# Side-chain requirements for a nanobody against a DUF6922 domain

A largely helical protein surface poses a mixed chemical problem. Nonpolar side chains lie beside charged ones, while connecting loops expose backbone groups, and a binder must cover this patchwork without burying polar atoms that then lack a partner. The target here was a DUF6922 domain-containing protein from the Microgenomates group, and the binder was a nanobody of 118 residues. All structures were generated by a model, and every effect on binding was estimated from them rather than measured.

Target sequence: MALPKFLQPCFPSYNVKNLDRNLDRKLIITEILNYGTERDLGWLTKTYSKKDLEQVLSKPEKGVWLKDVLAYWQKILGLKINRNDFQKAILDIHPHF

Starting nanobody: QVQLVETGGGLVQPGGSLKLSCAASGSVSGLVARGWYRQAPGKQRELVATMMGGYIINSEDSVKGRFTISRDNAKNTVYLQMNSLKPEDTAVYYCNAYSKEGGAREYWGQGTQVTVSS

Predicted structure:
């Protein structure tokens, strides 16, 4: 089943019509937790379980996470992300690199 | 900027109830999580409950079922209904909100005292 159109701002590199809720779940959870509004989180939490979110956050995708966002979700969900995994997950958006 | 104002704290007997309110004002459109923390004397501040989309996250099993977080979006207000209060619930209760707007930031209220005593 295709993603709702209102989620498109969370996916600058993808067309949400081409994403699959099951096959692309790690990407979808990651991008919405990173960039989503309250409405987007409402959809996310209706679509995926708390354990699904925790699994994605516990093994965060390399190089895509906003540092303060990942730290916040780790805190409120009571997760202990390995320090090296946390650091490797952080997006470096400085264009001079 | 977001301002958070707690009300509803006070002195209550064991077994009693209180309802805390937290009104948010300012740049509220970026808020994505809202909740309550508490800090008892001599202890670290701890999460009581937070709303994350449709999930409610409670950090302490002993408060599950006694405390209920809710919200009124028209008033930008979250509530903490506390029932069957015990002396160990005595603490300063802080409202918290998380915003992704302006570089991802947590906001805190001033705190409201809840005292459960005979």
């Amino acid at each position: 089943m295709a993603l709702p159109k209102f989620l498109q701002p969370c996916f600058p590199s993808y067309n949400v019509k081409n994403l699959d809720r099951n096959l692309d779940r790690k990407l979808i959870i990651t991008e919405i937790l990173n960039y989503g509004t309250e409405r987007d989180l409402g959809w996310l939490t209706k679509t995926y379980s708390k354990k699904d979110l925790e699994q994605v956050l516990s093994k965060p995708e390399k190089g895509v996470w906003l540092k303060d966002v990942l730290a916040y979700w780790q805190k409120i969900l009571g997760l202990k992300i390995n320090r090296n995994d946390f650091q490797k997950a952080i997006l470096d958006i400085h264009p001079h690199f | 900027q977001v301002q958070l104002v707690e009300t509803g704290g006070g002195l209550v007997q064991p077994g009693g109830s209180l309802k805390l309110s937290c009104a948010a004002s300012g740049s509220v459109s970026g808020l994505v999580a809202r909740g309550w923390y508490r800090q008892a004397p001599g202890k670290q501040r701890e999460l009581v409950a937070t709303m994350m989309g449709g999930y409610i996250i409670n950090s302490e099993d002993s408060v599950k079922g006694r405390f209920t977080i809710s919200r009124d979006n028209a008033k930008n207000t979250v509530y903490l209904q506390m029932n069957s209060l015990k002396p160990e619930d005595t603490a300063v209760y802080y409202c918290n909100a998380y915003s992704k707007e302006g570089g991802a930031r947590e906001y805190w209220g001033q705190g409201t005292q809840v005292t459960v005593s005979s």

Residues are numbered sequentially along each chain, not by an antibody scheme. Each mutant was built on, and compared with, the best design so far, called the incumbent. All changes were in the nanobody, chiefly in its binding loops, CDR1 to CDR3.

## 1. Tyrosine 55 to proline

Changing tyrosine 55 to proline in CDR2 was predicted to be strongly deleterious. The tyrosine had rested against the target's Thr45, Ser49 and Lys50 and hydrogen-bonded to the backbone there and at Tyr48. Proline kept no stable contact, although the neighbouring Ile56 reached target Lys50. Its short, constrained ring probably failed to fill the site and may have distorted the loop.

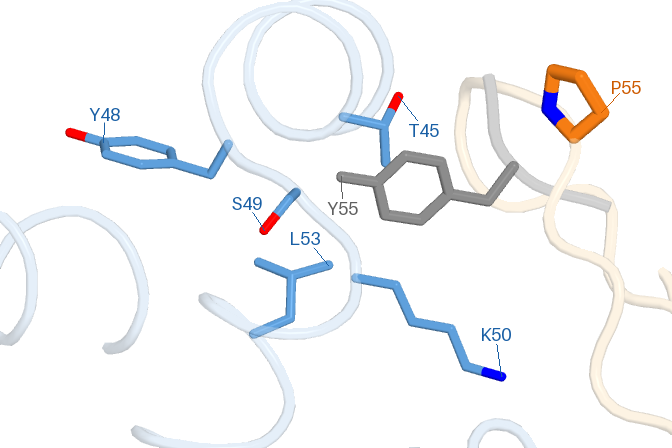
Tyrosine 55 to proline near target Thr45, Tyr48, Ser49 and Lys50, with the old side chain gray, the new one orange and target residues blue. These views use one predicted model apiece and draw its polar contacts as dashes; the discussion ignores those that don't recur across predictions.

## 2. Leucine 31 to isoleucine

The change of leucine 31 to isoleucine in CDR1 was predicted to be neutral. Both isomers only grazed the target's Glu38, so moving the branch point had little to act on.

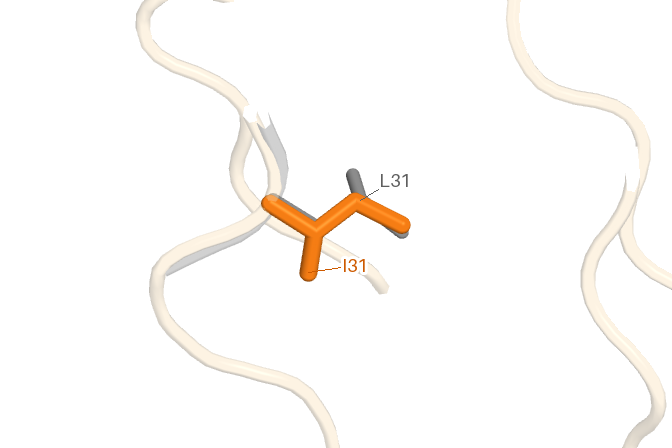
Leucine 31 to isoleucine, with no target residue near enough to be drawn.

## 3. Methionine 52 to asparagine and tyrosine 55 to valine

With methionine 52 changed to asparagine and tyrosine 55 to valine, both in CDR2, predicted affinity was far lower. Met52 had lain against the target's Trp73, and Tyr55 against Thr45, Ser49 and Lys50. The mutant could not be placed reliably, leaving its contacts unknown. Shortening both side chains plausibly removed too much nonpolar surface, but neither change could be blamed individually.

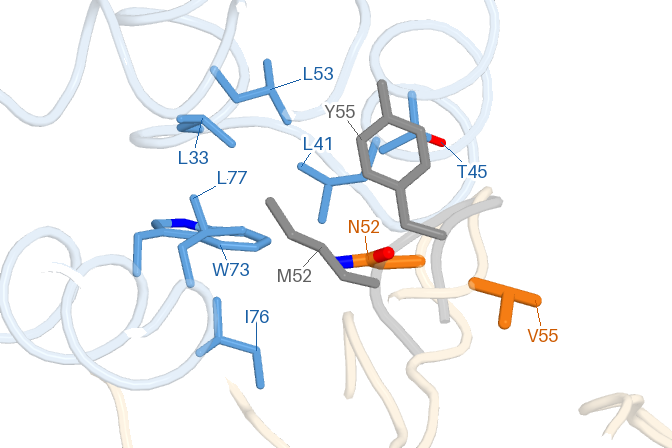
Methionine 52 to asparagine and tyrosine 55 to valine, near target Leu41, Thr45, Leu53 and Trp73.

## 4. Asparagine 96 to leucine

The mutant with asparagine 96 changed to leucine, at the base of CDR3, underperformed severely in silico. The asparagine had only brushed target Tyr72, and the mutant had no dependable binding geometry. So slight a contact did not explain the loss; Asn96 may instead have supported the loop's shape.

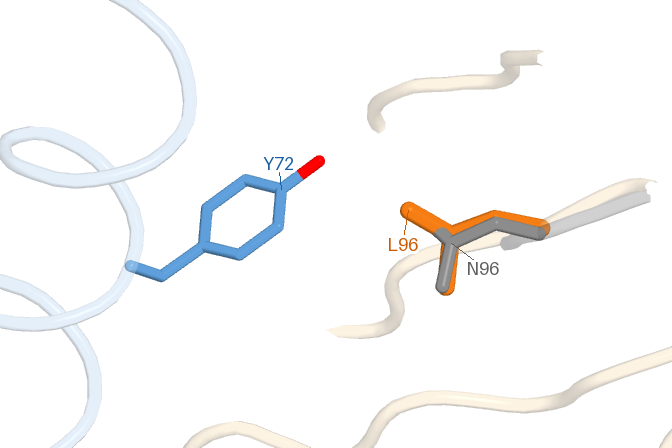
Asparagine 96 to leucine, beside target Tyr72.

## 5. Tyrosine 98 to glutamine

Replacing tyrosine 98 with glutamine in CDR3 had a negative predicted effect. Glutamine retained the tyrosine's packing against target Tyr72 and added a hydrogen bond to it, but the nanobody shifted. Its Ala33 and Glu106 left that ring as its Val32 moved onto it, and its Arg34 formed a salt bridge with target Glu38. The new contacts apparently did not compensate for the lost aromatic face.

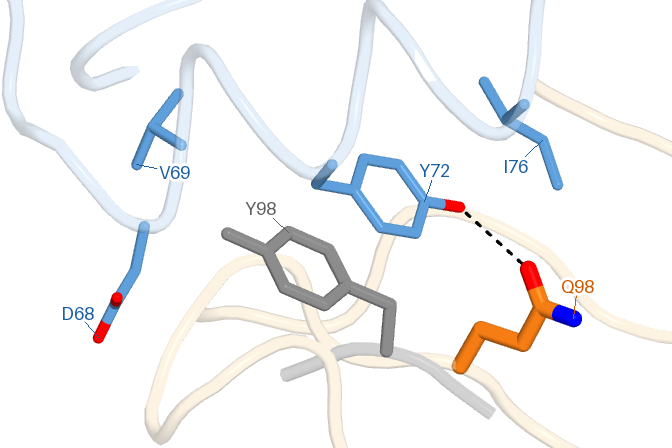
Tyrosine 98 to glutamine, near target Asp68, Val69, Tyr72 and Ile76.

## 6. Tyrosine 98 to histidine

Changing tyrosine 98 to histidine was predicted to be very harmful. Whereas tyrosine had leaned on target Tyr72, the histidine mutant yielded no trustworthy arrangement of the complex. Aromatic character alone seemed insufficient, perhaps because imidazole is smaller and more polar.

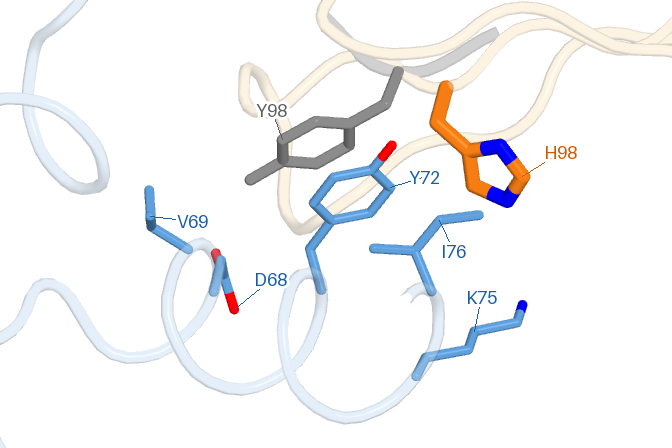
Tyrosine 98 to histidine, near target Asp68, Val69, Tyr72 and Lys75.

## 7. Tyrosine 55 to isoleucine

The change of tyrosine 55 to isoleucine left predicted affinity about the same. Isoleucine gave up the hydrogen bonds to the target backbone and packed against target Thr45 and Lys46, while the nanobody's Asn58 reached target Leu77. Set beside proline, this suggested that a sizeable nonpolar side chain mattered more here than the hydroxyl.

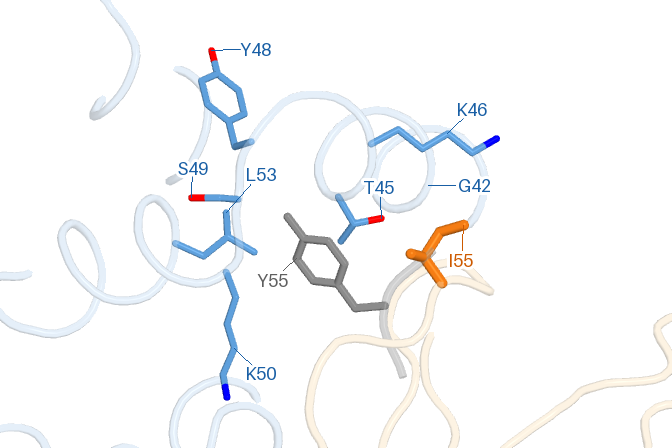
Tyrosine 55 to isoleucine, near target Thr45, Lys46, Ser49 and Lys50.

## 8. Tyrosine 98 to tryptophan

Substituting tyrosine 98 with tryptophan was predicted to be deleterious. The indole extended the contact from target Tyr72 to Val69 and Trp73, and the nanobody's Arg34 paired with target Glu38. These gains did not account for the outcome, although the larger ring may have fitted awkwardly.

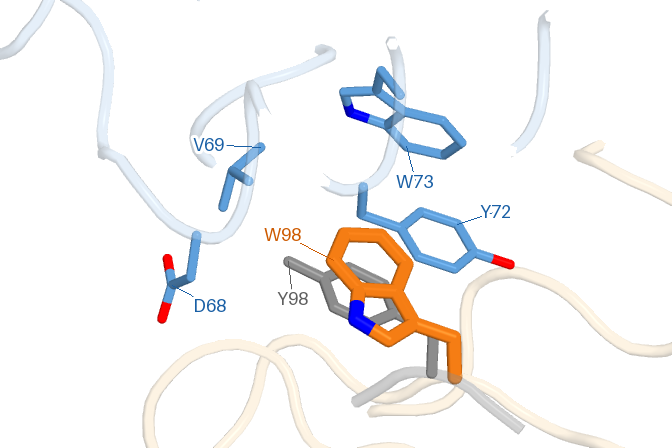
Tyrosine 98 to tryptophan, near target Val69, Tyr72 and Trp73.

## 9. Alanine 33 to serine

Changing alanine 33 to serine in CDR1 was predicted to be harmless. Serine preserved the packing against target Tyr72 and Trp73 and hydrogen-bonded to Tyr72, while the nanobody's Met52 gained target Leu77. The bond may merely have repaid the cost of stripping water from the hydroxyl. The starting design remained the incumbent.

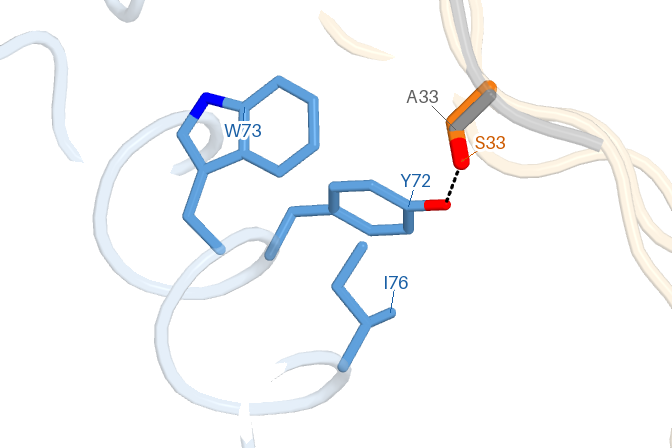
Alanine 33 to serine, near target Tyr72, Trp73 and Ile76.

## 10. Tyrosine 98 to phenylalanine

The mutant carrying tyrosine 98 to phenylalanine outperformed the incumbent in silico. Without the hydroxyl, the ring lay against target Val69 as well as Tyr72. A six-membered aromatic ring appeared to suit this hydrophobic patch, offering more nonpolar surface than glutamine or histidine without the bulk of tryptophan. This mutant became the incumbent.

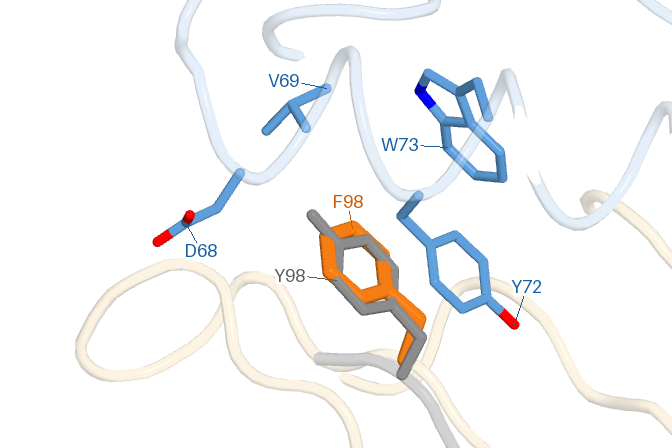
Tyrosine 98 to phenylalanine, near target Val69, Tyr72 and Trp73.

## 11. Lysine 100 to leucine

Changing lysine 100 to leucine in CDR3 was predicted to be beneficial. Lysine had hydrogen-bonded to the target backbone at Leu33, Asn34 and Gly36, whereas leucine nestled against Asn34, Tyr35, Gly36 and Val69. The nanobody's Phe98 also reached target Trp73 and its Ala104 met Asp68 and Val69, although its Tyr37 lost Lys75. Nonpolar packing probably served this recess better than a partly buried charge. Leu100 was carried forward with Phe98.

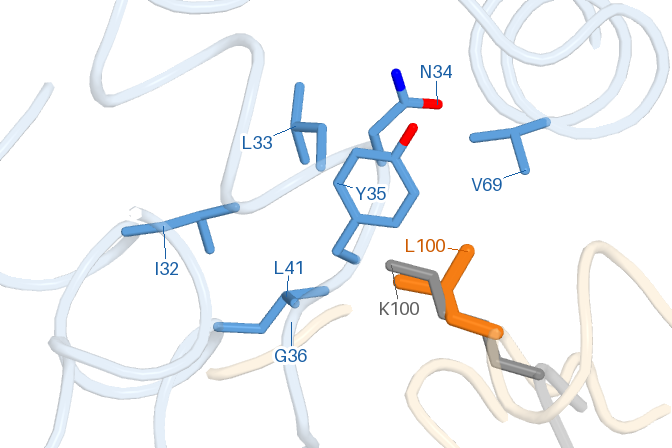
Lysine 100 to leucine, near target Leu33, Asn34, Tyr35, Gly36 and Val69.

## 12. Glycine 54 to glutamate and alanine 104 to proline

Together, glycine 54 to glutamate in CDR2 and alanine 104 to proline in CDR3 had a positive predicted effect. Glutamate kept glycine's backbone hydrogen bond to target Thr45 and added packing against Thr45 and Lys46. Proline occupied alanine's place on target Asp68 and Val69, and the nanobody's Ala33 gained contact with Trp73. The added surface or a stiffer CDR3 might have been responsible, but the changes were never separated. Both entered the incumbent.

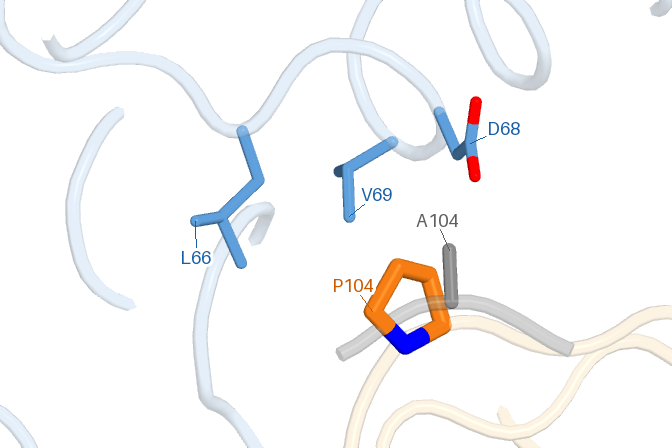
Alanine 104 to proline, near target Leu66, Asp68 and Val69.

## 13. Serine 29 to leucine and valine 32 to isoleucine

The CDR1 pair of serine 29 to leucine and valine 32 to isoleucine was predicted to be highly deleterious. Position 29 lost its backbone-to-backbone hydrogen bond with target Glu38. Isoleucine kept valine's contacts with target Thr37, Leu41 and Trp73, but the nanobody's Ala33 parted from Trp73, and its Met52 from Ile76 and Leu77. Extra bulk at either position may have loosened the surrounding fit.

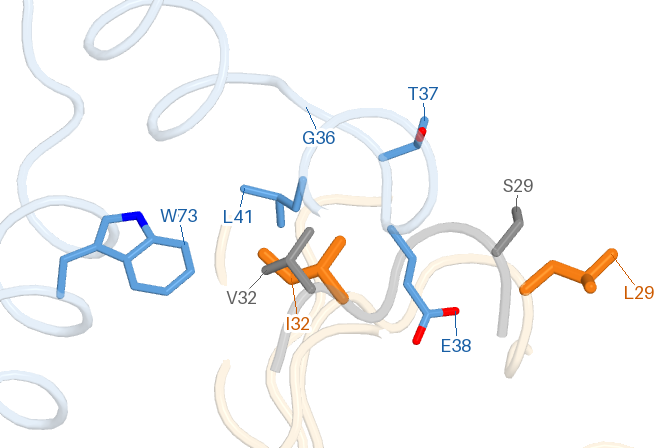
Serine 29 to leucine and valine 32 to isoleucine, near target Thr37, Glu38, Leu41 and Trp73.

## 14. Leucine 100 to arginine

When leucine 100 was changed to arginine, predicted affinity was much lower. Arginine packed against target Tyr35 and Gly36 and hydrogen-bonded to their backbone, but gave up Asn34 and Val69. In CDR1, Ser29 lost its bond to target Glu38 and Val32 left Leu41. As with lysine, a long cation seemed a poorer match than leucine, despite its hydrogen bonds.

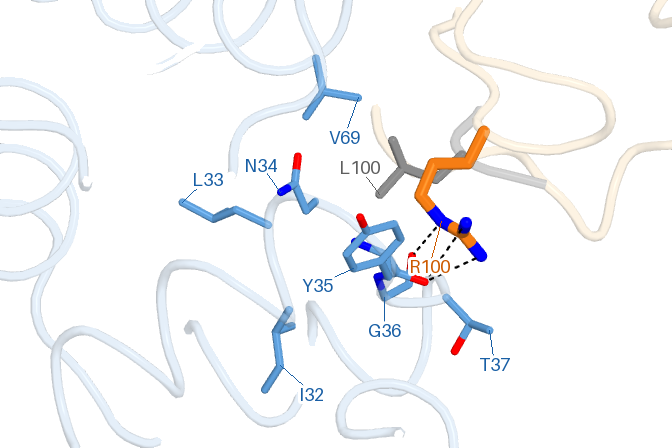
Leucine 100 to arginine, near target Asn34, Tyr35, Gly36 and Val69.

## 15. Threonine 50 to methionine

The predicted effect of changing threonine 50 to methionine in CDR2 was neutral. Both side chains rested on target Ile76, and the nanobody's Asn96 acquired a hydrogen bond to target Tyr72. The longer chain found no new partner, and threonine was retained.

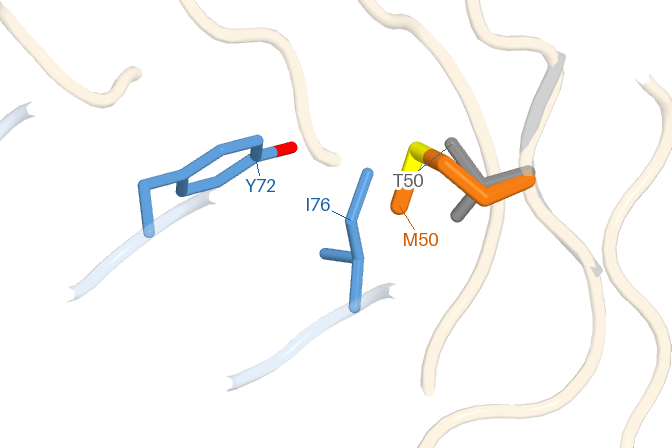
Threonine 50 to methionine, near target Tyr72 and Ile76.

## 16. Serine 29 to glutamate and valine 32 to phenylalanine

The mutant combining serine 29 to glutamate with valine 32 to phenylalanine greatly underperformed in silico. Glutamate lost the backbone bond to target Glu38 and only skimmed that like-charged residue. Phenylalanine held target Leu41 and Trp73 but not Thr37, and the nanobody's Met52 lost Leu41 and Ile76. Crowding or charge repulsion could have contributed; again, the two positions could not be disentangled.

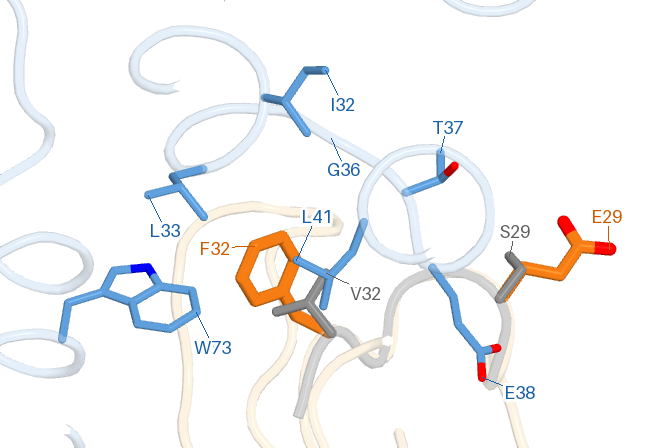
Serine 29 to glutamate and valine 32 to phenylalanine, near target Thr37, Glu38, Leu41 and Trp73.

## 17. Tyrosine 55 to leucine

Changing tyrosine 55 to leucine was predicted to be harmless. Leucine stayed on target Thr45 and Lys50 but relinquished Ser49, Leu53 and the hydrogen bonds to the backbone, while the nanobody's Met52 gained target Leu33. As with isoleucine, aliphatic packing seemed an adequate substitute, though the incumbent kept its tyrosine.

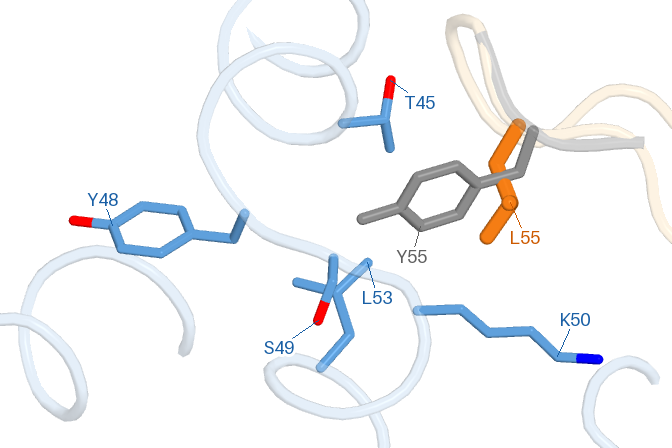
Tyrosine 55 to leucine, near target Thr45, Ser49, Lys50 and Leu53.

## 18. Phenylalanine 98 to tyrosine

Reverting phenylalanine 98 to tyrosine made no clear difference to predicted affinity. Tyrosine kept target Tyr72 and exchanged packing on Val69 and Trp73 for a hydrogen bond to the backbone of Asp68; the nanobody's Ala33 also lost Trp73. Phenylalanine's earlier advantage thus seemed to depend on context, perhaps because the hydroxyl now had a partner. Phe98 was retained.

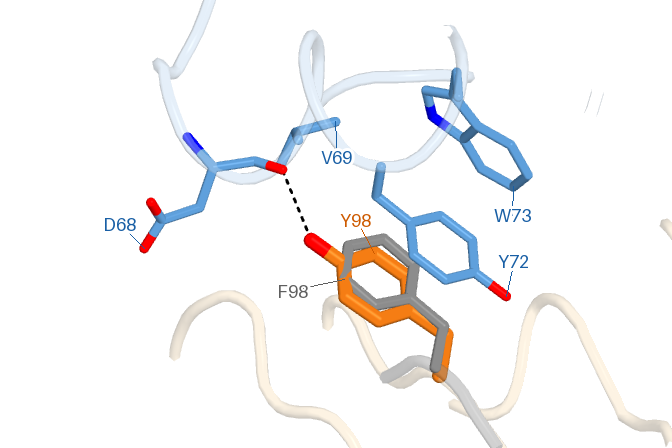
Phenylalanine 98 to tyrosine, near target Asp68, Val69, Tyr72 and Trp73.

## 19. Glycine 53 to tyrosine and phenylalanine 98 to tyrosine

Combining glycine 53 to tyrosine in CDR2 with phenylalanine 98 to tyrosine was predicted to be harmful. Tyr98 behaved as it had alone, when it was neutral, which implicated position 53. Glycine had made only glancing contact with the target, whereas the new ring pressed on Glu38, Leu41 and Gly42. The nanobody's Met52 traded target Ile76 for Thr45 and Leu53, and its Glu54 lost the Thr45 hydrogen bond and the Lys46 contact. The ring probably displaced the loop, and the incumbent stood.

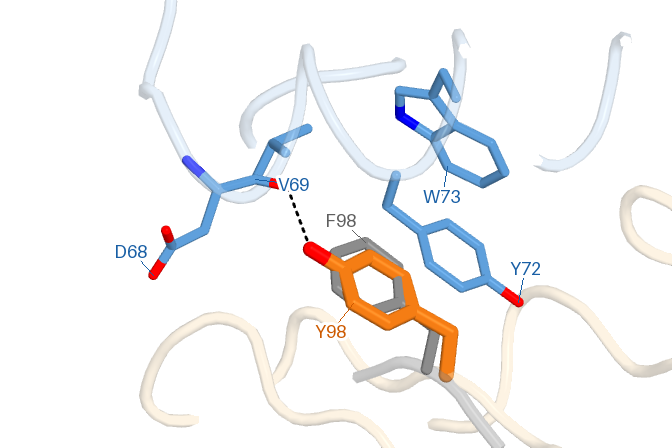
Phenylalanine 98 to tyrosine, as modelled in the double mutant, near target Asp68, Val69, Tyr72 and Trp73.

## What the target asked of a binder

The best design was mutant 12, which differed from the start by Glu54, Phe98, Leu100 and Pro104. Its interface was modelled with confidence, and its predicted affinity was far higher than that of the starting nanobody.

Its sequence: QVQLVETGGGLVQPGGSLKLSCAASGSVSGLVARGWYRQAPGKQRELVATMMGEYIINSEDSVKGRFTISRDNAKNTVYLQMNSLKPEDTAVYYCNAFSLEGGPREYWGQGTQVTVSS

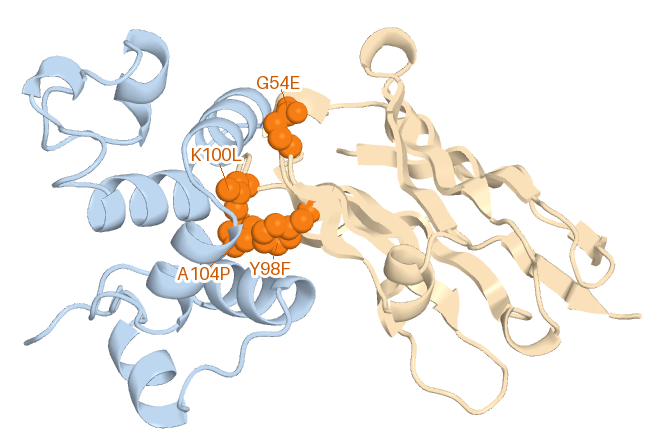
The whole final complex, with the target pale blue, the nanobody pale orange and the side chains that differ from the start as orange spheres.

The predictions favored close nonpolar coverage of the target's Leu41, Val69, Tyr72, Trp73, Ile76 and Leu77, supplied by the nanobody's Val32, Ala33, Leu47, Thr50, Met52, Ile57 and Phe98. Position 98 did best with phenylalanine, matched in the later background by tyrosine. Position 100 favored leucine against the target's Asn34 to Gly36 and Val69, and position 55 accepted tyrosine, leucine or isoleucine beside target Thr45. Glu54 and Pro104 were favored as a pair. Polar contacts completed the interface, including backbone bonds from the nanobody's Ser29 to target Glu38 and from Glu54 to Thr45, and a salt bridge between its Glu106 and target Lys75.

The predictions disfavored glutamine, histidine or tryptophan at nanobody position 98, a long cation at 100, proline at 55, leucine at 96 and probably bulk at 53. They also disfavored enlarging positions 29 and 32 together, or shortening 52 and 55 together. Overall, they favored side chains of fitting size and hydrophobicity over those that simply added contacts or hydrogen bonds.